The site on the universal stress protein UspA from a Pseudomonadota bacterium posed a mixed chemical problem. A strand offered backbone groups that needed hydrogen-bond partners, a nonpolar patch lay between that strand and a helix, and polar and charged side chains lined the rim. A 67-residue minibinder had to accommodate all three.

Target sequence: MYKHILVPTDGTELSKLAVQCTLDLAKALGAKVTAVRVSGKPAHIVVFGVDITELPEDVRQRIDREIAQHLDWVRAEANARGVDCEAIRVESEQAWKGILETAEARGCDLIAMASHGRAGVAAKLLGSETKKVLTHSKIPVLVYRNET

Starting binder sequence: MSELESFLELAEAILKVFKIEEIKFRPFKDKKKEYPYAIEFRLKNGNRILLFTDKELFKEVERELRR

Backbone model:
Amino acid sequence: MYKHILVPTDGTELSKLAVQCTLDLAKALGAKVTAVRVSGKPAHIVVFGVDITELPEDVRQRIDREIAQHLDWVRAEANARGVDCEAIRVESEQAWKGILETAEARGCDLIAMASHGRAGVAAKLLGSETKKVLTHSKIPVLVYRNET
Amino acid sequence: MSELESFLELAEAILKVFKIEEIKFRPFKDKKKEYPYAIEFRLKNGNRILLFTDKELFKEVERELRR
Repeated sequence: MYKHILVPTDGTELSKLAVQCTLDLAKALGAKVTAVRVSGKPAHIVVFGVDITELPEDVRQRIDREIAQHLDWVRAEANARGVDCEAIRVESEQAWKGILETAEARGCDLIAMASHGRAGVAAKLLGSETKKVLTHSKIPVLVYRNET
Repeated sequence: MSELESFLELAEAILKVFKIEEIKFRPFKDKKKEYPYAIEFRLKNGNRILLFTDKELFKEVERELRR
């Protein structure tokens, strides 16, 4: 019996659908859910002794607020369904690594994710991060794909 | 509960939770190594759910759902 589902989420409409579908599935299975937003760590680039990977403070604060609001939305969707859910943010340079490391750390036994992320690929079935998760996952993966 | 029984319950939960119109069983030829097979559930709205699995679970689920 699957007991703990990881759902990566990035705030896109497809990832919001993935959250809602996963919460519905978790309810039927009696499973708990971990929703994870993986934030990229910028490459550390030094040009003439200056670190150019820093975002302006107001941009960083807006991004942090948007992520927090999205995770609050996930918690509200879970609460409305009576599903045990945590919503967390993790930092990783590669989203697929952050996804798999979180699944392992939380003891997840299923990953349920959108077929693509923010880039959107109208003609492709799977985005590059989703393909990497499928390549490296040691637990089953469920993929949500919208149709054109 | 065996791994197969758990996996069958997952497949059946997908059928019960979502309005599935069609199920396809096919090898997925992506470069993944651990779960090269997919059970594709097509919803009435055209959206799809792909459950990636290994060969043994794939064949057993195909057998049970065709019964």

Binding was never measured, and every structure and outcome here came from computational prediction.

In the starting design, the binder's first helix laid Phe7, Leu10, Ala13 and Ile14 against a patch formed by target Tyr2, Leu25, Leu29, Leu110, Pro140 and Leu142. Its third strand, including residues 47 to 52, paired with the target backbone at Val141, Val143 and Arg145, while binder Tyr35 reached a target loop. Each mutant was made from the best design so far, called the reference, and compared with it. Changes were carried forward only when the mutant scored above the reference.

## Mutant 1

Glu9Pro, Phe18Tyr, Glu34Gly and Leu51Ser together were predicted to be deleterious. Binder Tyr18 added a hydrogen bond to the backbone of target Cys21, but Ser51 in the binder's strand only grazed target Leu142, where leucine had packed. Proline may also have strained the first helix, although no single cause was isolated.

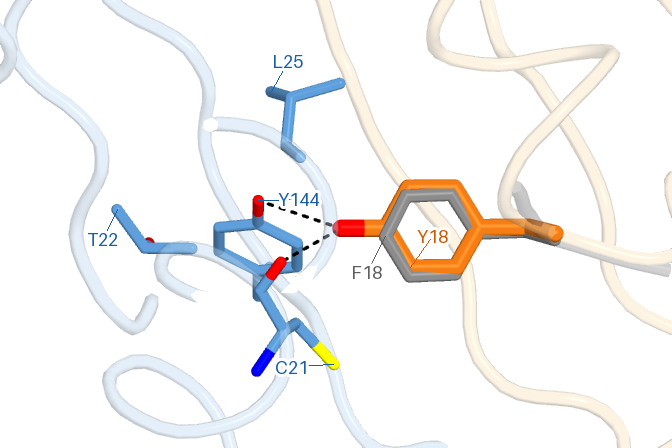
Phe18Tyr is shown with the old side chain in gray, the new one in orange, and target Cys21, Thr22, Leu25 and Tyr144 in blue. The close-ups each come from a single predicted structure, whose polar contacts are dashed; the discussion ignores those that don't recur across predictions.

## Mutant 2

The combination of Phe28Tyr, Asp30Gln, Lys33Asn and Arg48Gln scored about level with the reference. Binder Gln48 replaced a like-charge encounter with target Arg145 by a hydrogen bond, and binder Tyr28 bonded to the backbone of target Lys124. Binder Tyr35, however, lost much of its hold on the target loop, perhaps offsetting those gains.

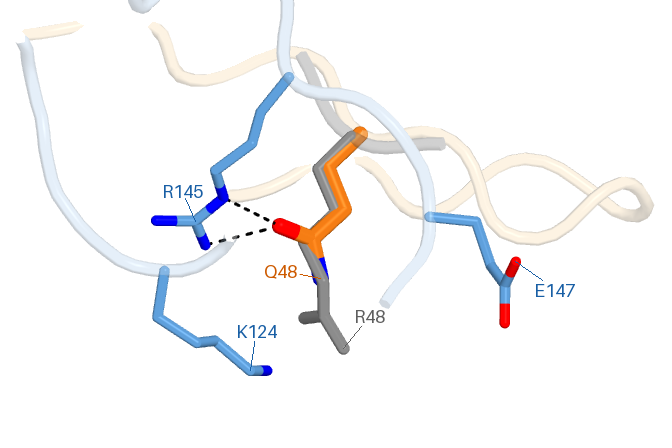
Arg48Gln appears with target Lys124, Arg145 and Glu147.

## Mutant 3

For Leu10Tyr, Phe18Leu, Lys31Ser and Tyr35Met, the predicted effect was strongly negative. The binder could not be placed reliably, so contacts offered no explanation. One possibility was that tyrosine at binder position 10 pushed a polar hydroxyl among the target's leucines.

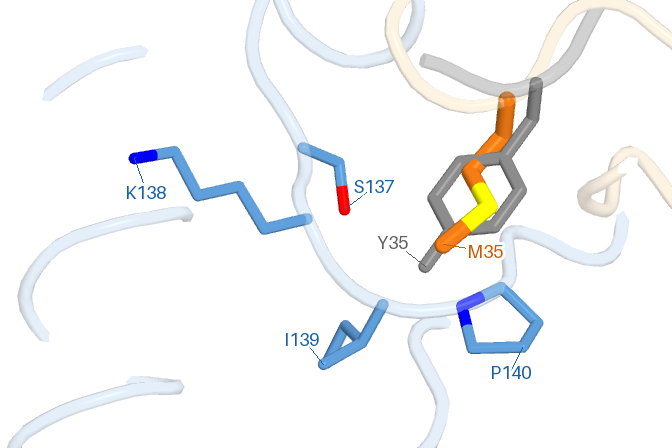
Tyr35Met is drawn with target Ser137, Lys138, Ile139 and Pro140.

## Mutant 4

Leu10Ala alone scored below the reference. Leucine had reached from the binder helix to target Tyr2, Leu25 and Leu110, whereas alanine kept only Tyr2. A methyl group was probably too short to cover this nonpolar surface.

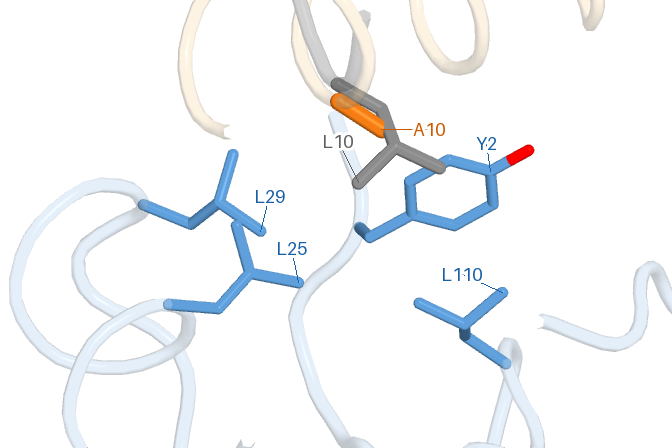
Leu10Ala is shown with target Tyr2, Leu25, Leu29 and Leu110.

## Mutant 5

Ser6Trp, Phe18Trp, Phe28Ile and Phe52Val were jointly predicted to be highly deleterious. Binder Trp6 lost serine's hydrogen bond to the backbone of target Met1. Binder Val52 still touched target Leu134 but gave up packing against Val143 and backbone pairing with Val141. Fraying of the paired strand may have outweighed gains such as a salt bridge from binder Asp30 to target Lys131.

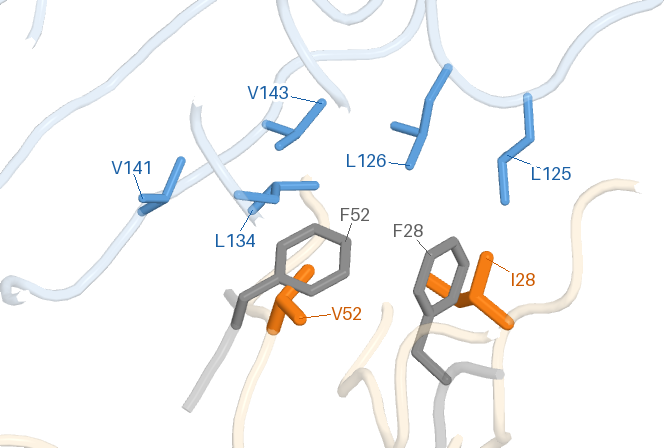
Phe52Val and Phe28Ile appear with target Leu125, Leu126, Leu134, Val141 and Val143.

## Mutant 6

Leu51Lys was predicted to be neutral. Lysine kept this strand position's contact with target Leu142 and added Pro140, presumably because its methylene chain could stand in for leucine. Binder Phe7 and Ile14 lost some packing without an evident net cost.

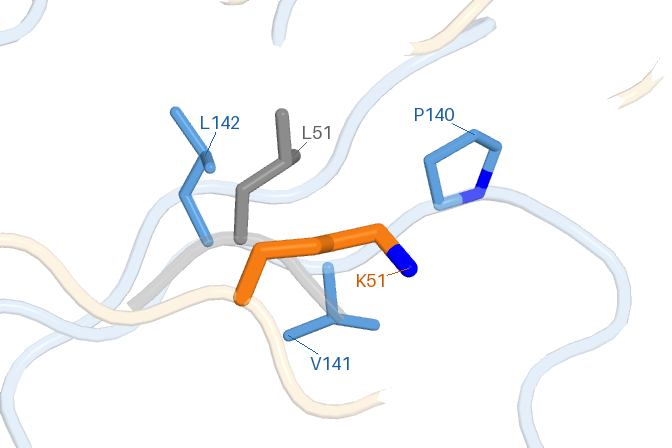
Leu51Lys is drawn with target Pro140, Val141 and Leu142.

## Mutant 7

The predicted effect of Ile14Phe was negative. The ring met the same target residues as isoleucine, Leu25 and Leu142, while binder Leu10 lost target Leu110 and binder Phe7 lost its packing. The extra bulk may have shifted the helix without reaching anything new.

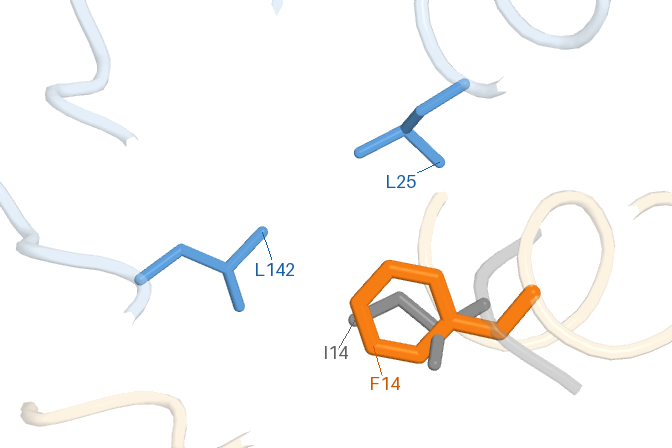
Ile14Phe is shown with target Leu25 and Leu142.

## Mutant 8

With Phe7Lys, the binder scored below the reference. Phenylalanine had rested against target Tyr2 and Pro140, and lysine retained only Tyr2. A flexible, charged side chain on the helix probably suited these two rings less well than a flat, nonpolar one.

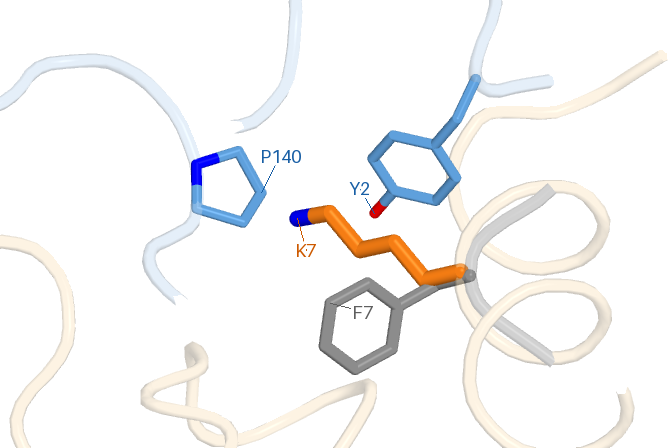
Phe7Lys appears with target Tyr2 and Pro140.

## Mutant 9

The mutant carrying Leu10Glu, Phe28Val, Tyr35Met and Leu51Arg scored far below the reference. Binder Glu10 only skimmed the nonpolar patch, Met35 lacked tyrosine's hydrogen bonds to the target backbone, and Arg51 traded target Leu142 for Pro140. The cost of placing a carboxylate among leucines was a likely contributor, though it was not tested alone.

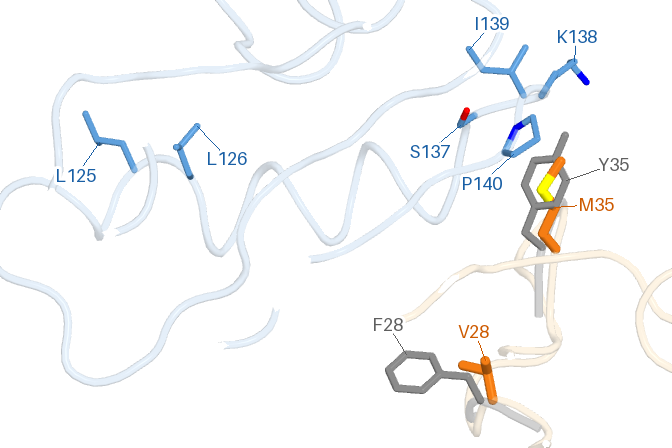
Tyr35Met and Phe28Val are drawn with target Leu125, Leu126 and Ser137 through Pro140.

## Mutant 10

Ala13Leu was predicted to be deleterious. Like alanine, leucine packed only against target Leu29, while binder Ser6, Phe7 and Ile14 each lost some packing. This suggested that a small side chain here let the helix sit closer to the target.

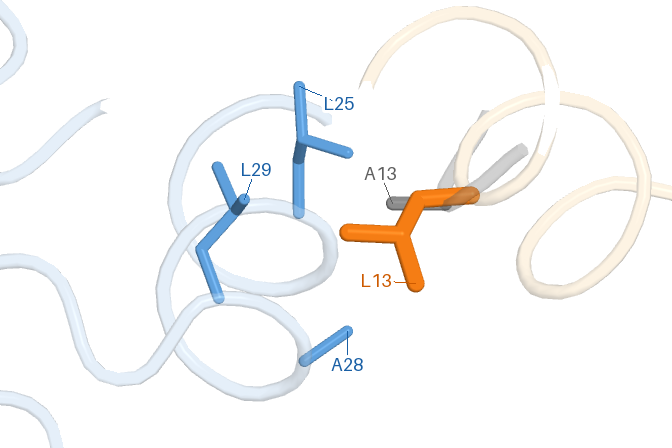
Ala13Leu is shown with target Leu25, Ala28 and Leu29.

## Mutant 11

Together, Val17Ile, Asp30Lys, Lys33Tyr and Asn47Asp had no clear predicted effect. Binder Ile17 extended valine's contact with target Asp24 to Leu25 and Ala28, and binder Tyr33 reached target Leu134. Binder Asp47 kept asparagine's contacts with target Asn146 and Glu147. Packing lost at binder Phe7 and Ile14 may have balanced the gains.

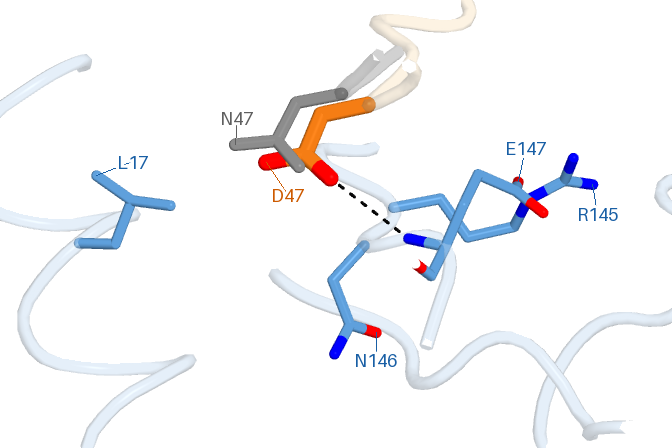
Asn47Asp appears with target Leu17, Arg145, Asn146 and Glu147.

## Mutant 12

Met1Arg, Asp30Asn, Glu34Lys and Arg48Pro were predicted to be neutral as a group. The binder's first residue left target Met1, while binder Lys34 engaged target Lys138 and binder Arg42 formed a salt bridge with target Glu147. Binder Pro48 preserved the backbone bond to target Arg145, and again a mutant without the like charge there showed no net benefit.

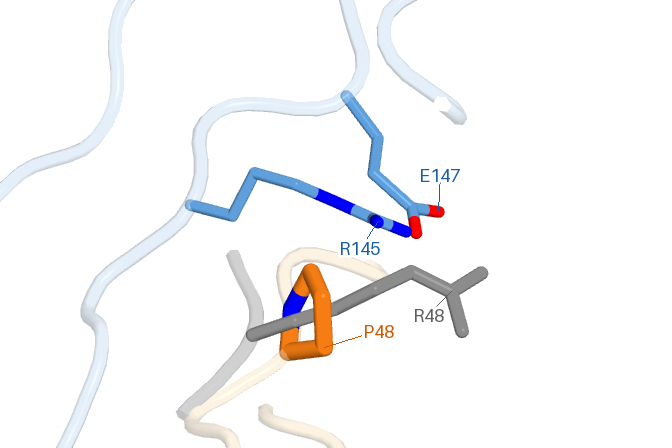
Arg48Pro is drawn with target Arg145 and Glu147.

## Mutant 13

On its own, Asp30Asn scored about the same as the reference. Aspartate had made no lasting contact from this binder loop, and asparagine merely brushed target Thr135, so the charge seemed to matter little.

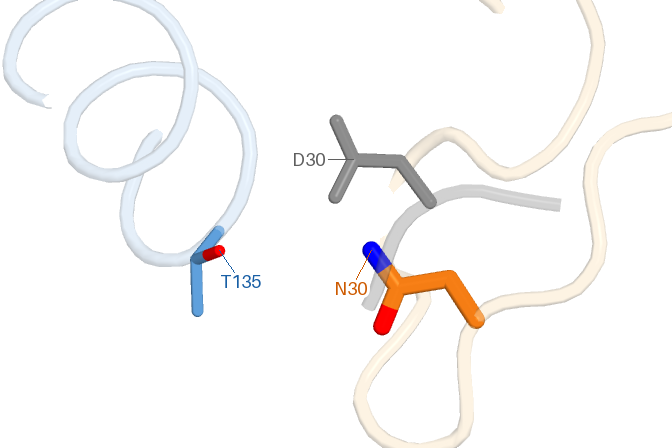
Asp30Asn is shown with target Thr135, with the old binder overlaid on the new pose.

## Mutant 14

The predicted effect of Leu10Phe, Lys31Gln, Tyr35Trp and Arg48Leu was neutral. Binder Phe10 kept leucine's partners and added target Leu29 and Leu142, although binder Phe7 lost its packing. Binder Trp35 lay along the target loop, bonding to the backbone of Ser137. A larger, wholly nonpolar residue at binder position 10 was thus tolerated in this combination.

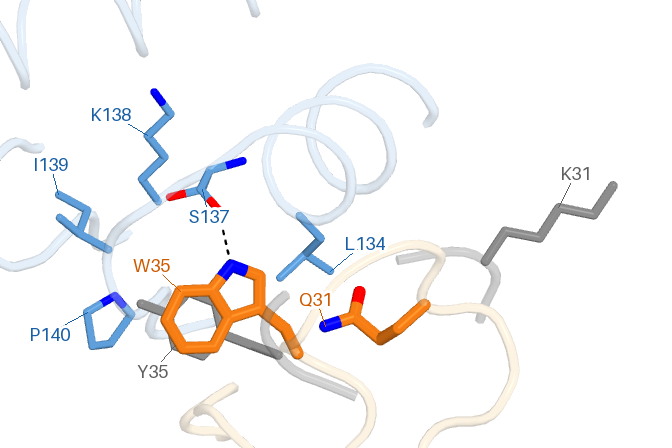
Tyr35Trp and Lys31Gln appear with target Leu134 and Ser137 through Pro140.

## Mutant 15

Leu50Phe was predicted to be beneficial, and this mutant became the reference. Leucine's only steady contact had been a backbone hydrogen bond with target Val143. Phenylalanine kept it and also packed against target Arg145. An aromatic face suits both the methylenes and the flat, cationic head of arginine, which may explain the gain. Meanwhile, binder Phe18 reached target Leu25, and binder Tyr35 exchanged packing against target Lys138 and Ile139 for Leu126 and Leu134.

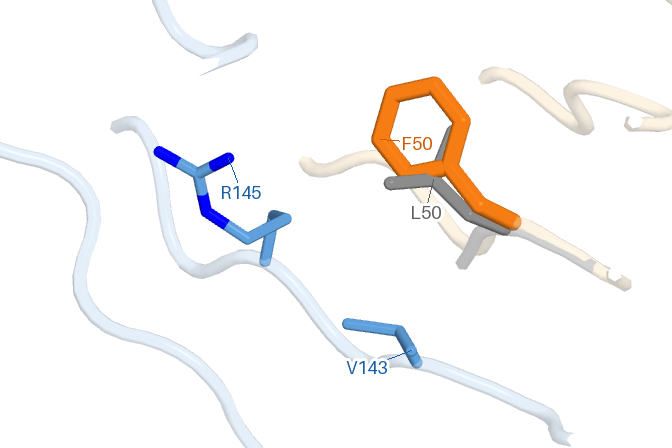
Leu50Phe is drawn with target Val143 and Arg145.

## Mutant 16

Lys33Tyr scored below the new reference. There, the binder's loop lysine had been hydrogen-bonded to target Thr135, whereas tyrosine made only glancing contact with target Leu126. Losing that bond, along with some of the recent packing by binder Phe18 and Tyr35, probably accounted for the drop.

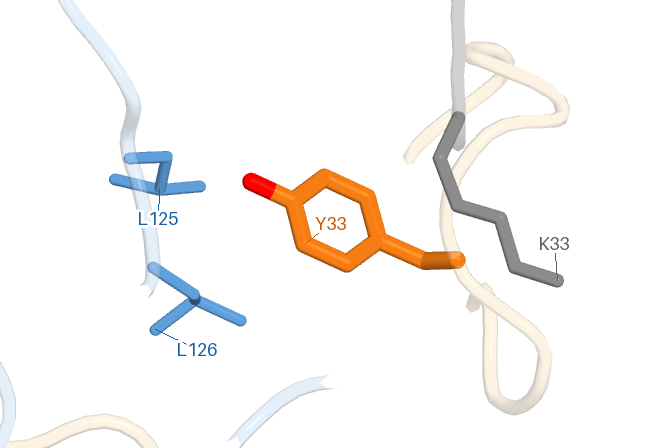
Lys33Tyr is shown with target Leu125 and Leu126, with the old binder overlaid on the new pose.

## Mutant 17

Glu9Ile, Lys33Tyr, Tyr35Asn and Leu51Phe together scored above the reference, and all were carried forward alongside Leu50Phe. Binder Phe51 extended leucine's contact with target Leu142 to Tyr2, Leu110 and Pro140, plausibly filling the nonpolar patch from the strand as binder Phe7 withdrew. Binder Ile9, like glutamate, hardly met target Leu29.

The binder loop also rearranged. Its Tyr33 packed against target Leu134, its Glu34 paired with that residue's backbone, and its Asn35 traded tyrosine's packing for hydrogen bonds to the backbone of target Ser137 and Ile139. No change could be credited alone, and Lys33Tyr may have been either helped or simply outweighed by its companions.

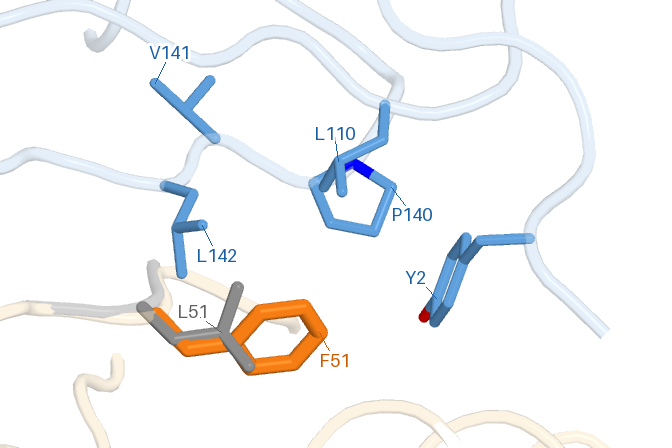
Leu51Phe appears with target Tyr2, Leu110, Pro140, Val141 and Leu142.

## Mutant 18

For Phe7Gln, the predicted effect was negative. Phenylalanine had only lightly touched target Tyr2 in this reference, and glutamine both packed against it and formed a hydrogen bond. However, binder Phe51 lost target Leu110, and binder Ile49 lost target Leu142. The ring at position 7 may therefore have supported nearby nonpolar packing.

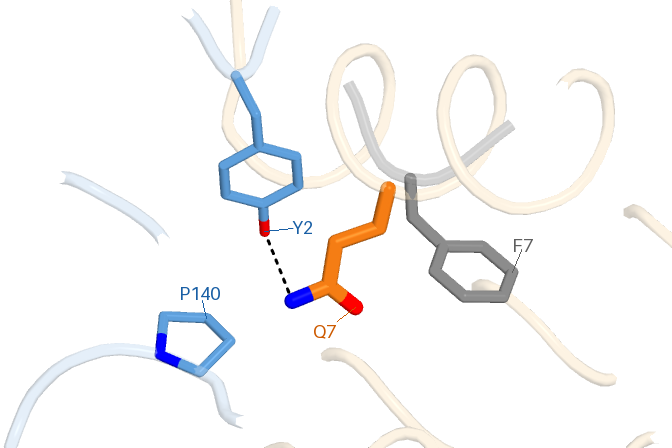
Phe7Gln is drawn with target Tyr2 and Pro140.

## Mutant 19

Val17Ile was predicted to be neutral. Isoleucine kept target Asp24 and added Leu25, but binder Ile14 lost that same leucine and binder Leu10 lost target Leu110. Packing along the helix appeared merely to have been redistributed.

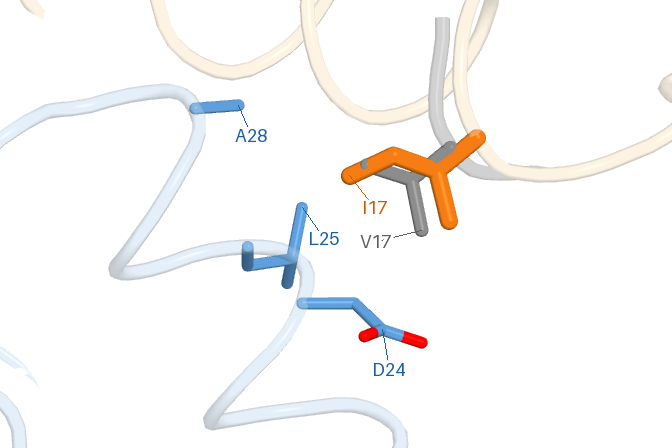
Val17Ile is shown with target Asp24, Leu25 and Ala28.

## What the predictions favored

The best design was mutant 17, which scored far above the start and carried Glu9Ile, Lys33Tyr, Tyr35Asn, Leu50Phe and Leu51Phe.

Final binder sequence: MSELESFLILAEAILKVFKIEEIKFRPFKDKKYENPYAIEFRLKNGNRIFFFTDKELFKEVERELRR

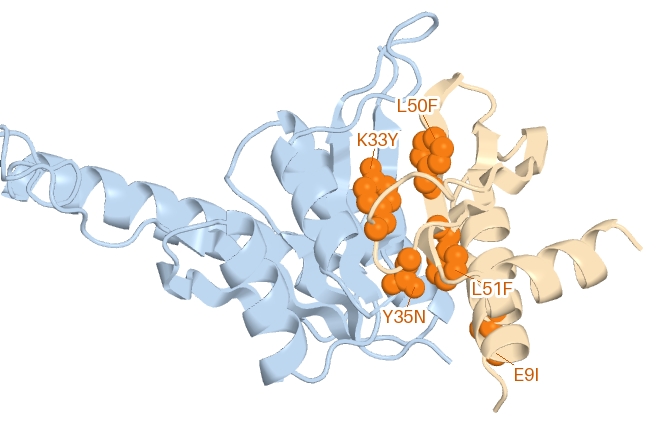
The whole final complex is shown with the target in pale blue, the binder in pale orange, and side chains that differ from the start as orange spheres.

The confidently modelled interface rested on a paired strand and a nonpolar helix face. The predictions favored keeping the backbone bonds from binder positions 48, 50 and 52 to target Arg145, Val143 and Val141. Phenylalanine at binder position 50 was the only improvement traced to a single change. Support for phenylalanine at 51 and 52, and for a backbone-binding asparagine at loop position 35, came only from combined changes.

On the binder helix, the predictions favored phenylalanine at 7, a substantial nonpolar residue such as leucine or phenylalanine at 10, alanine at 13 and isoleucine at 14. The changes tried at 17, 30 and 48 appeared to matter little, while tyrosine at 33 scored poorly when introduced alone. The predictions argued against polar residues at 7, shortening at 10 and added bulk at 13 or 14, and less certainly against polar groups at 10 or a smaller residue at 52. Overall, they favored aromatic side chains along the paired strand, with a helix whose side chains were sized to fit the nonpolar patch.